Researcher: The target is a protein from Orbaceae containing a phage integrase central domain, and our sequence may be just one domain of it. The site is mostly helical, with exposed aromatic side chains among many charged ones.

The target reads: MSTFKKVATDWFKVKSSKGLIEITLKGIWNSLELHIFPYIGNSSIFKIKAKDFTKVMEPLRANGKLETIKRLCQRINEIMFML

The starting antibody Fv reads: VH: QVQLQQSDAELVKPGASVKISCKASGYPIQYYEMHWAKQKPEQGLEWIGYILLGKGDIKYNEKFKGKATLTADKSSSTAYMQLNSLTSEDSAVYFCKRSPYGHWGQGTTLTVSS VL: DIQMTQSPASLSVSVGETVTITCRASENIDIFLAWYQQKQGKSPQLLVYAASLLEDGVPSRFSGSGSGTQYSLKINSLQSEDFGSYYCQHSENYPYTFGGGTRLEIK

Co-folded model of the target and the binder:
Amino acid sequence: MSTFKKVATDWFKVKSSKGLIEITLKGIWNSLELHIFPYIGNSSIFKIKAKDFTKVMEPLRANGKLETIKRLCQRINEIMFML
Amino acid sequence: QVQLQQSDAELVKPGASVKISCKASGYPIQYYEMHWAKQKPEQGLEWIGYILLGKGDIKYNEKFKGKATLTADKSSSTAYMQLNSLTSEDSAVYFCKRSPYGHWGQGTTLTVSS
Amino acid sequence: DIQMTQSPASLSVSVGETVTITCRASENIDIFLAWYQQKQGKSPQLLVYAASLLEDGVPSRFSGSGSGTQYSLKINSLQSEDFGSYYCQHSENYPYTFGGGTRLEIK
Repeated sequence: MSTFKKVATDWFKVKSSKGLIEITLKGIWNSLELHIFPYIGNSSIFKIKAKDFTKVMEPLRANGKLETIKRLCQRINEIMFML
Repeated sequence: QVQLQQSDAELVKPGASVKISCKASGYPIQYYEMHWAKQKPEQGLEWIGYILLGKGDIKYNEKFKGKATLTADKSSSTAYMQLNSLTSEDSAVYFCKRSPYGHWGQGTTLTVSS
Repeated sequence: DIQMTQSPASLSVSVGETVTITCRASENIDIFLAWYQQKQGKSPQLLVYAASLLEDGVPSRFSGSGSGTQYSLKINSLQSEDFGSYYCQHSENYPYTFGGGTRLEIK
């Protein structure tokens, strides 16, 4: 099954092969594991809707982490376009 | 700084129930999974399950269905695990952990003794 | 359920030696593998996550590798503070099972 978690992992492995420094790679992966996967990681990538991403961003919005939200949205878009 | 502070050791009789607490500080507990694990002396770790309070999501290892009940309270920032119908096989150290990595409580020792 | 087979169960080695501990998963767990160290009477501490990412503050003599169903934790130039128990855990899908553990003793 093409869950978000599986597609994101493949995307991450591609990112890892592009020569990014380790602290950047760890930051990317930690964001996925902490903020994304608990909500949509096991969802079919074809069934994820805009409202599902609203739930993902709620903790960050509540803490005023707007730049983190912007970066996560960019990461999510990249992951969704790998299909 | 994320910290998980578990309740004190318990000495209880067979057949009783116990409720182990895990108080979280440094983050809002409703947004993140709280996992629980069991460790008996001379044995490895067993995953019990998790609760994600804000999503209303609870998962149990089938081995612990009916034995463990996971709850959480947003206002006190505390997760709980209740263990029912205790036997000597439930004597162990129990840990809470914020998913997925790195933040473990200090453990709560449960001794079930007649 | 995905079963994690960890080996060896125990190991007695000298300071300065190199140690490798392995975990085999019964199914593909991709990179969803973590390694923990546990000292007697303490809670487990994360060493490695995502199969190969080293947790901050963990000495560089620790390294993780593997993919698919075969994973290893390597400790180069073993130090006296490295004795204790080591566990792998997968997080591919529920239940998130642990390996049986490896007790590392100083000879």

Modeller: Structures and changes in binding alike are computed predictions, not observations. Numbering runs sequentially along each chain, and antibody residues are marked heavy or light. The heavy chain covers the target around L34, P38 and Y39, and the light chain around K5, K26 and W29.

Researcher: Light F32, in CDR-L1, lies against target K5, T9, W29 and F37. What does the replacement light F32H do?

Modeller: The variant ranks far worse and cannot be placed reliably. Histidine is smaller and more polar, which might weaken the packing, but that inference is tentative.

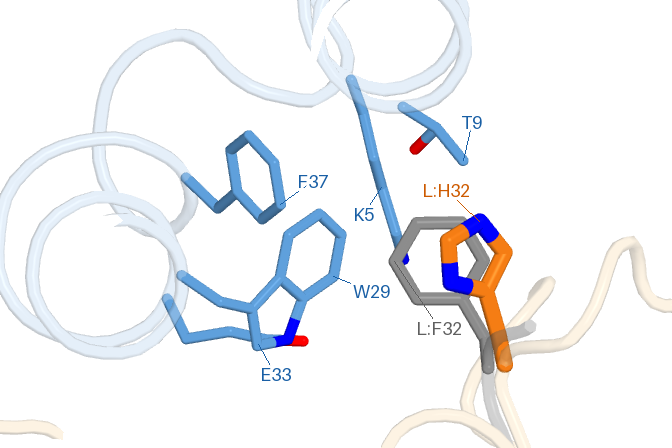
Light F32H overlaid on the earlier pose near target K5, T9, W29 and F37, with the old side chain gray, the new one orange and target residues blue. In every panel, a dashed line is a polar contact in that particular model; the text follows the consensus of the predictions, so the two can differ.

Researcher: Take heavy K55F + light E92Q. The CDR-H2 lysine rests on target Y39 and hydrogen-bonds to the P38 and Y39 backbone. The CDR-L3 glutamate forms a salt bridge with target K6, and its backbone bonds to K5.

Modeller: Predicted affinity falls sharply, and the pose is uncertain. Phenylalanine cannot donate those hydrogen bonds and glutamine lacks the charge, so either could be responsible.

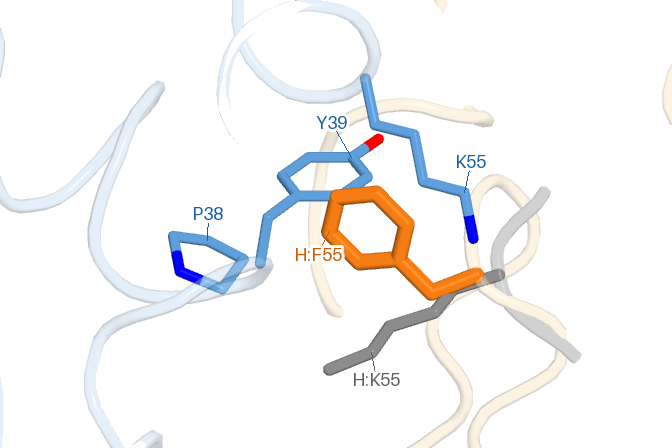
Heavy K55F overlaid on the earlier pose, with target P38, Y39 and K55.

Researcher: Heavy G54, in CDR-H2, has no lasting target contact. What about heavy G54W?

Modeller: It ranks better and becomes the incumbent. Tryptophan lies against target Y39, E58 and P59 and hydrogen-bonds to the backbone of target K55. Its broad ring probably buries surface that glycine leaves uncovered.

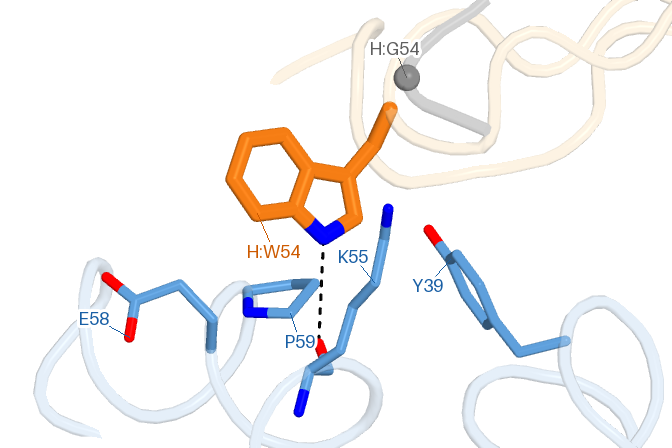
Heavy G54W with target Y39, K55, E58 and P59.

Researcher: Heavy Y32, in CDR-H1, touches target L34 and H35, while heavy Y101, in CDR-H3, hydrogen-bonds to target E33. How does heavy Y32H + heavy Y101E fare?

Modeller: It is far inferior by the score, with no dependable pose. Glutamate may be repelled by E33, and histidine may cover L34 less well. The pairing leaves the cause open.

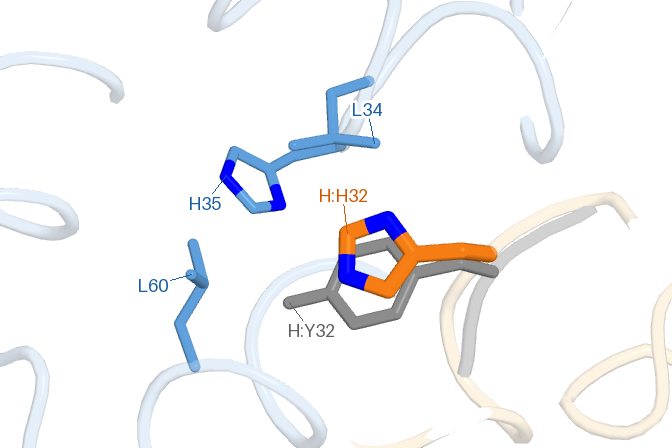
Heavy Y32H overlaid on the earlier pose, with target L34, H35 and L60.

Researcher: Heavy Y31, in CDR-H1, sits against target P59, and its backbone bonds to target Y39. And with heavy Y31L?

Modeller: The modelled interaction gets much weaker, and placement is doubtful. Leucine could still make the backbone bond, so the loss more likely involves tyrosine's side chain, whose flat ring suits proline.

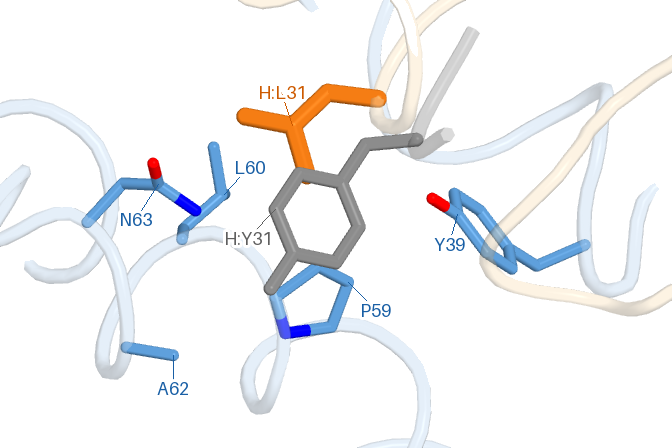
Heavy Y31L with target Y39, P59, A62 and N63.

Researcher: Now light F32H + light D56N. The phenylalanine contacts target K5, T9, W29 and F37, and the CDR-L2 aspartate forms a salt bridge with target K26.

Modeller: Predicted affinity rises, and both replacements join heavy G54W in the incumbent. Histidine keeps K5, T9 and W29 and adds a hydrogen bond to T9. Asparagine hydrogen-bonds to K26, while light I31 loses touch with W29. Light F32H alone ranks far worse on the starting design, so its effect apparently depends on light D56N, heavy G54W or both. The contacts don't explain the reversal.

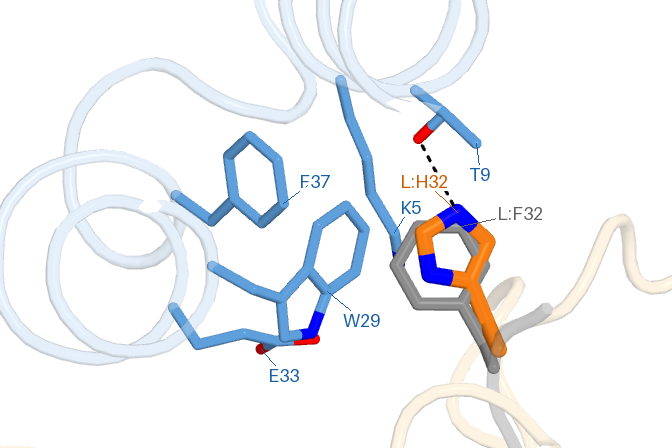
Light F32H with target K5, T9, W29 and F37.

Researcher: Heavy P100, in CDR-H3, nestles against target E33 and L34. What happens with heavy P100N?

Modeller: That ranks much worse, without a trustworthy pose. Proline offers a compact nonpolar surface and restrains the loop, and asparagine presumably gives up both.

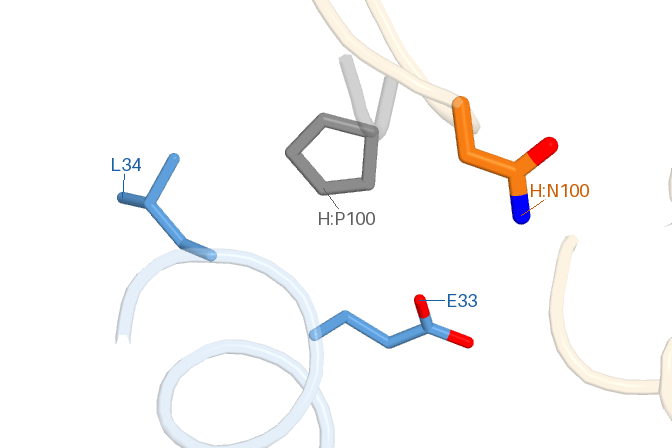
Heavy P100N overlaid on the earlier pose, with target E33 and L34.

Researcher: Consider heavy L52I + heavy P100M. The CDR-H2 leucine touches target P38 and Y39, and the proline again E33 and L34.

Modeller: Predicted affinity falls steeply, and no pose is convincing. Both new residues are hydrophobic, so shape may be the problem: isoleucine branches nearer the backbone, and methionine is long and flexible. Neither can be singled out.

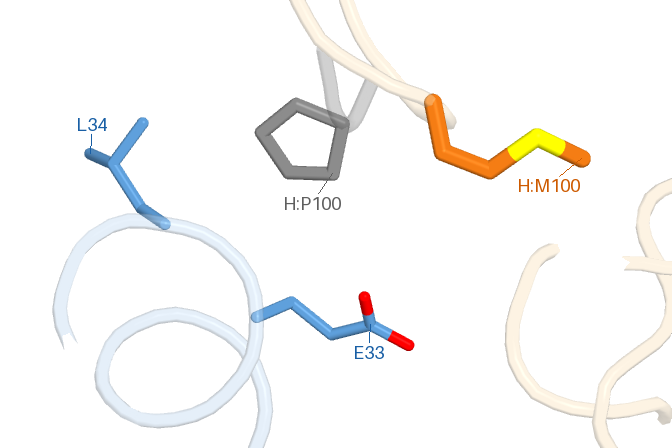
Heavy P100M overlaid on the earlier pose, with target E33 and L34.

Researcher: Light A50, in CDR-L2, meets target W29. How about light A50Y?

Modeller: By the score it is greatly inferior, and its position is unresolved. Alanine already reaches W29, so there is probably no room for a ring.

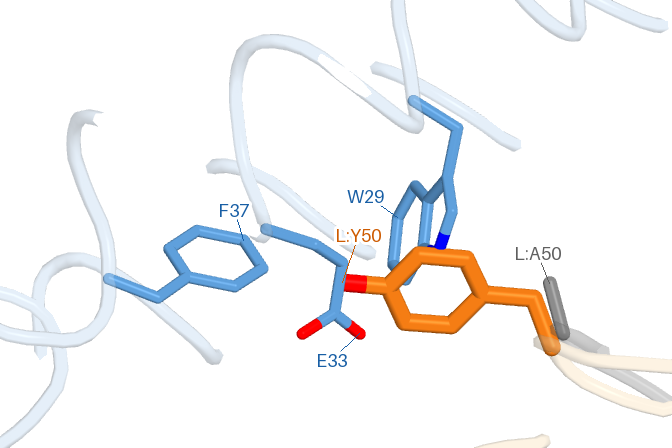
Light A50Y overlaid on the earlier pose, with target W29, E33 and F37.

Researcher: Heavy R98, in CDR-H3, only grazes target L34. What does heavy R98K give?

Modeller: A far weaker modelled interaction and an unreliable pose, although the charge is kept. So faint a contact doesn't account for that. Arginine may help support the loop.

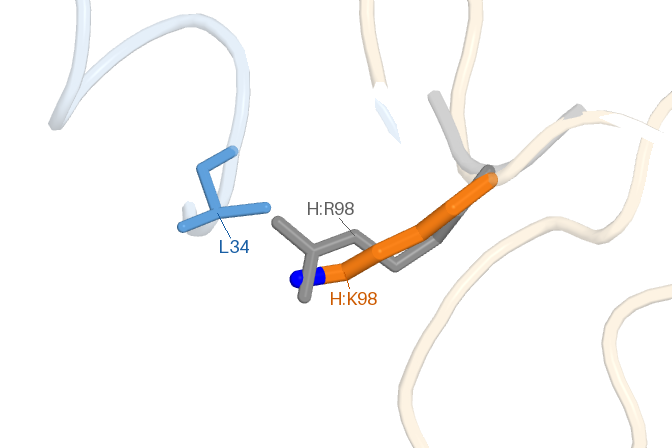
Heavy R98K overlaid on the earlier pose, with target L34.

Researcher: Next is heavy Y31F + heavy L52Y. The tyrosine touches target P59 and bonds to Y39 through its backbone, and the leucine lies on P38 and Y39.

Modeller: The pair ranks far worse, with no settled placement. Losing the hydroxyl at heavy 31 could matter, as could crowding at heavy 52. A ring at heavy 31 is no guarantee.

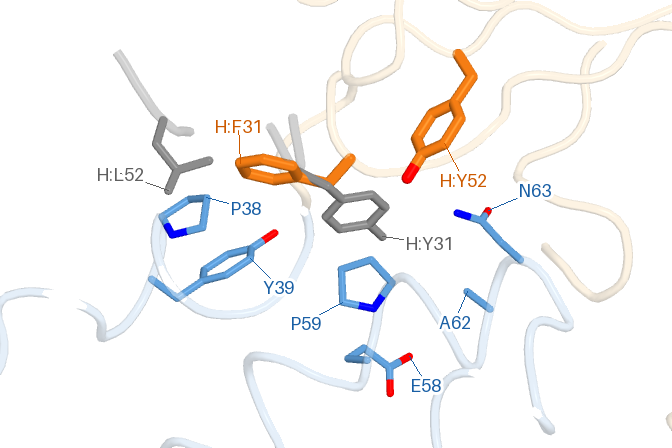
Heavy Y31F + heavy L52Y with target P38, Y39, E58 and P59.

Researcher: Light Y49, a framework residue, contacts target W29 and N30 and hydrogen-bonds to N30. What comes of light Y49F?

Modeller: It is superior by the score and is carried forward. Phenylalanine lies against target K26, W29 and N30, and light L53 gains contact with target F12. The hydrogen bond appears dispensable, and removing the hydroxyl may let this region fit more closely.

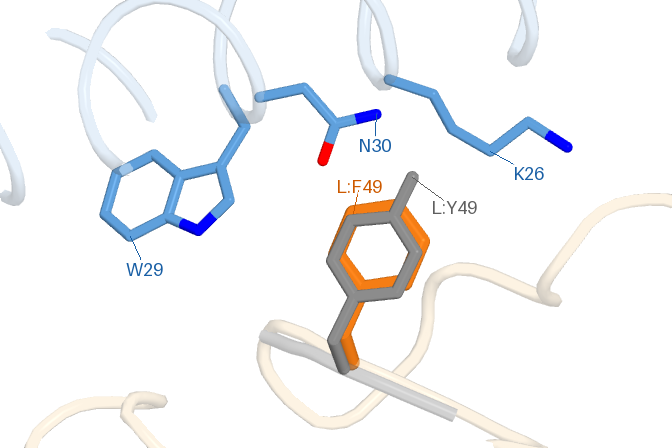
Light Y49F with target K26, W29 and N30.

Researcher: Light L53, in CDR-L2, now touches target F12, E22 and K26. And light L53S?

Modeller: Predicted affinity falls a long way. Serine just brushes F12 and K26. The light L54 backbone loses its hydrogen bond to target E22, and light N56 its bond to K26. Leucine's nonpolar bulk probably seats the loop so that its neighbours can bond.

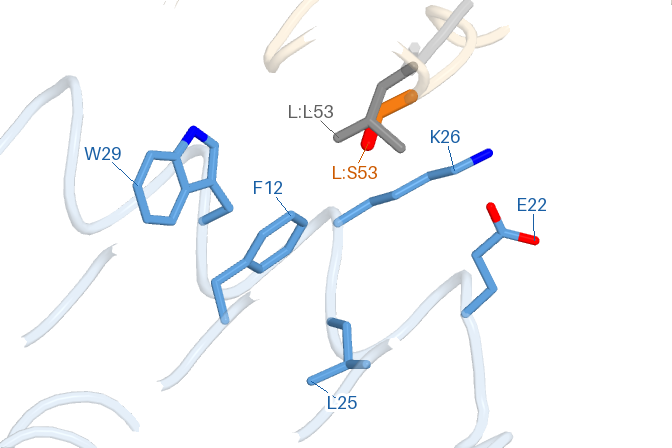
Light L53S with target F12, E22, K26 and W29.

Researcher: Heavy W54 covers target Y39, K55, E58 and P59, and hydrogen-bonds with K55. What about heavy W54Y?

Modeller: The ranking is about level, so tryptophan stays. Tyrosine keeps Y39, K55 and E58, without the P59 contact or the hydrogen bonds. This suggests that aromatic coverage matters more than those bonds.

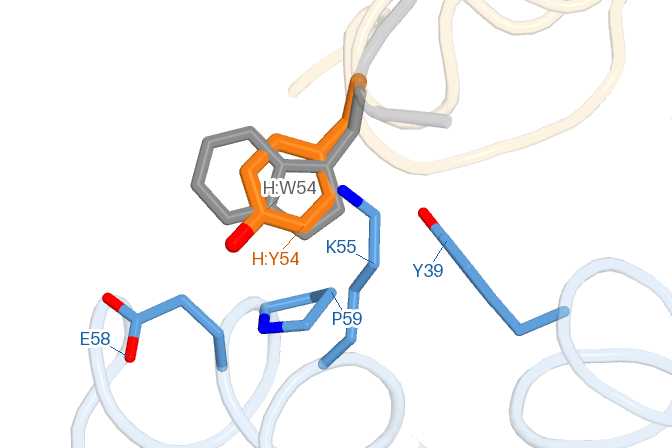
Heavy W54Y with target Y39, K55, E58 and P59.

Researcher: Light N93, in CDR-L3, skims target N42. How does light N93R compare?

Modeller: Predicted affinity is essentially unchanged, and the incumbent stands. Arginine finds no stable partner and probably faces solvent. Heavy Y101 gains a hydrogen bond to target W29, with no evident net benefit.

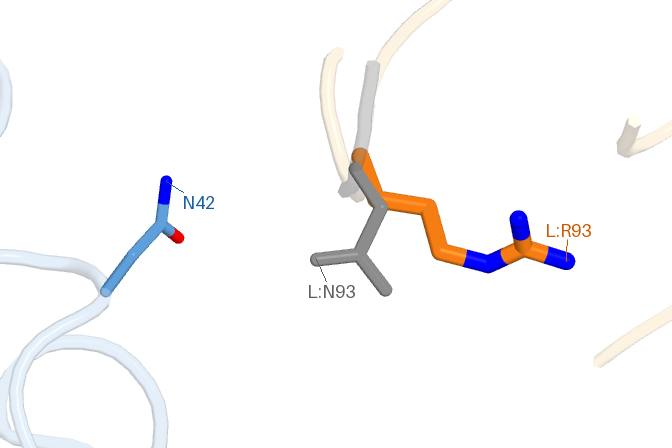
Light N93R with target N42.

Researcher: Which design is best overall?

Modeller: The one carrying heavy G54W + light F32H + light Y49F + light D56N. It ranks far better than the start, with a confidently predicted interface.

Its sequence is: VH: QVQLQQSDAELVKPGASVKISCKASGYPIQYYEMHWAKQKPEQGLEWIGYILLWKGDIKYNEKFKGKATLTADKSSSTAYMQLNSLTSEDSAVYFCKRSPYGHWGQGTTLTVSS VL: DIQMTQSPASLSVSVGETVTITCRASENIDIHLAWYQQKQGKSPQLLVFAASLLENGVPSRFSGSGSGTQYSLKINSLQSEDFGSYYCQHSENYPYTFGGGTRLEIK

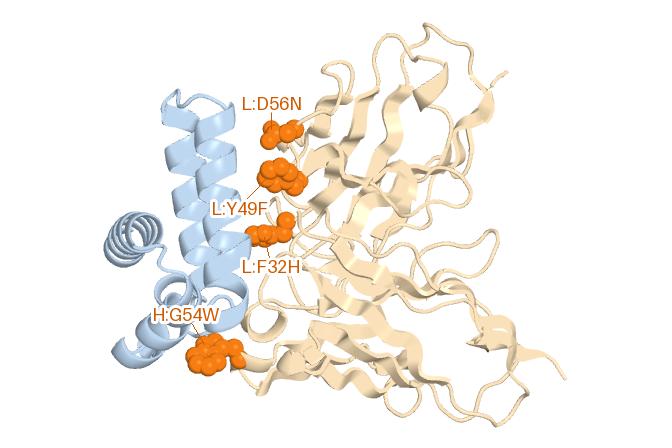
The final complex, with the target pale blue, the binder pale orange and side chains that differ from the start as orange spheres.

Researcher: What does this target want from a binder?

Modeller: Around target Y39 and P59, the predictions favor a large aromatic at heavy 54 and tyrosine at heavy 31. Around target F12, K26 and W29, they favor phenylalanine at light 49, a small residue at light 50 and leucine at light 53. Heavy P100 and heavy R98 are best kept near target L34. Light H32 and light N56, hydrogen-bonding to target T9 and K26, are supported only together and alongside heavy W54.

Heavy Y32, L52, K55 and Y101 and light E92 also line the interface, but change only in pairs, so their individual importance is uncertain. The predictions argue against crowding target W29, putting a small polar residue at light 53, or assuming that a similar side chain is a safe replacement.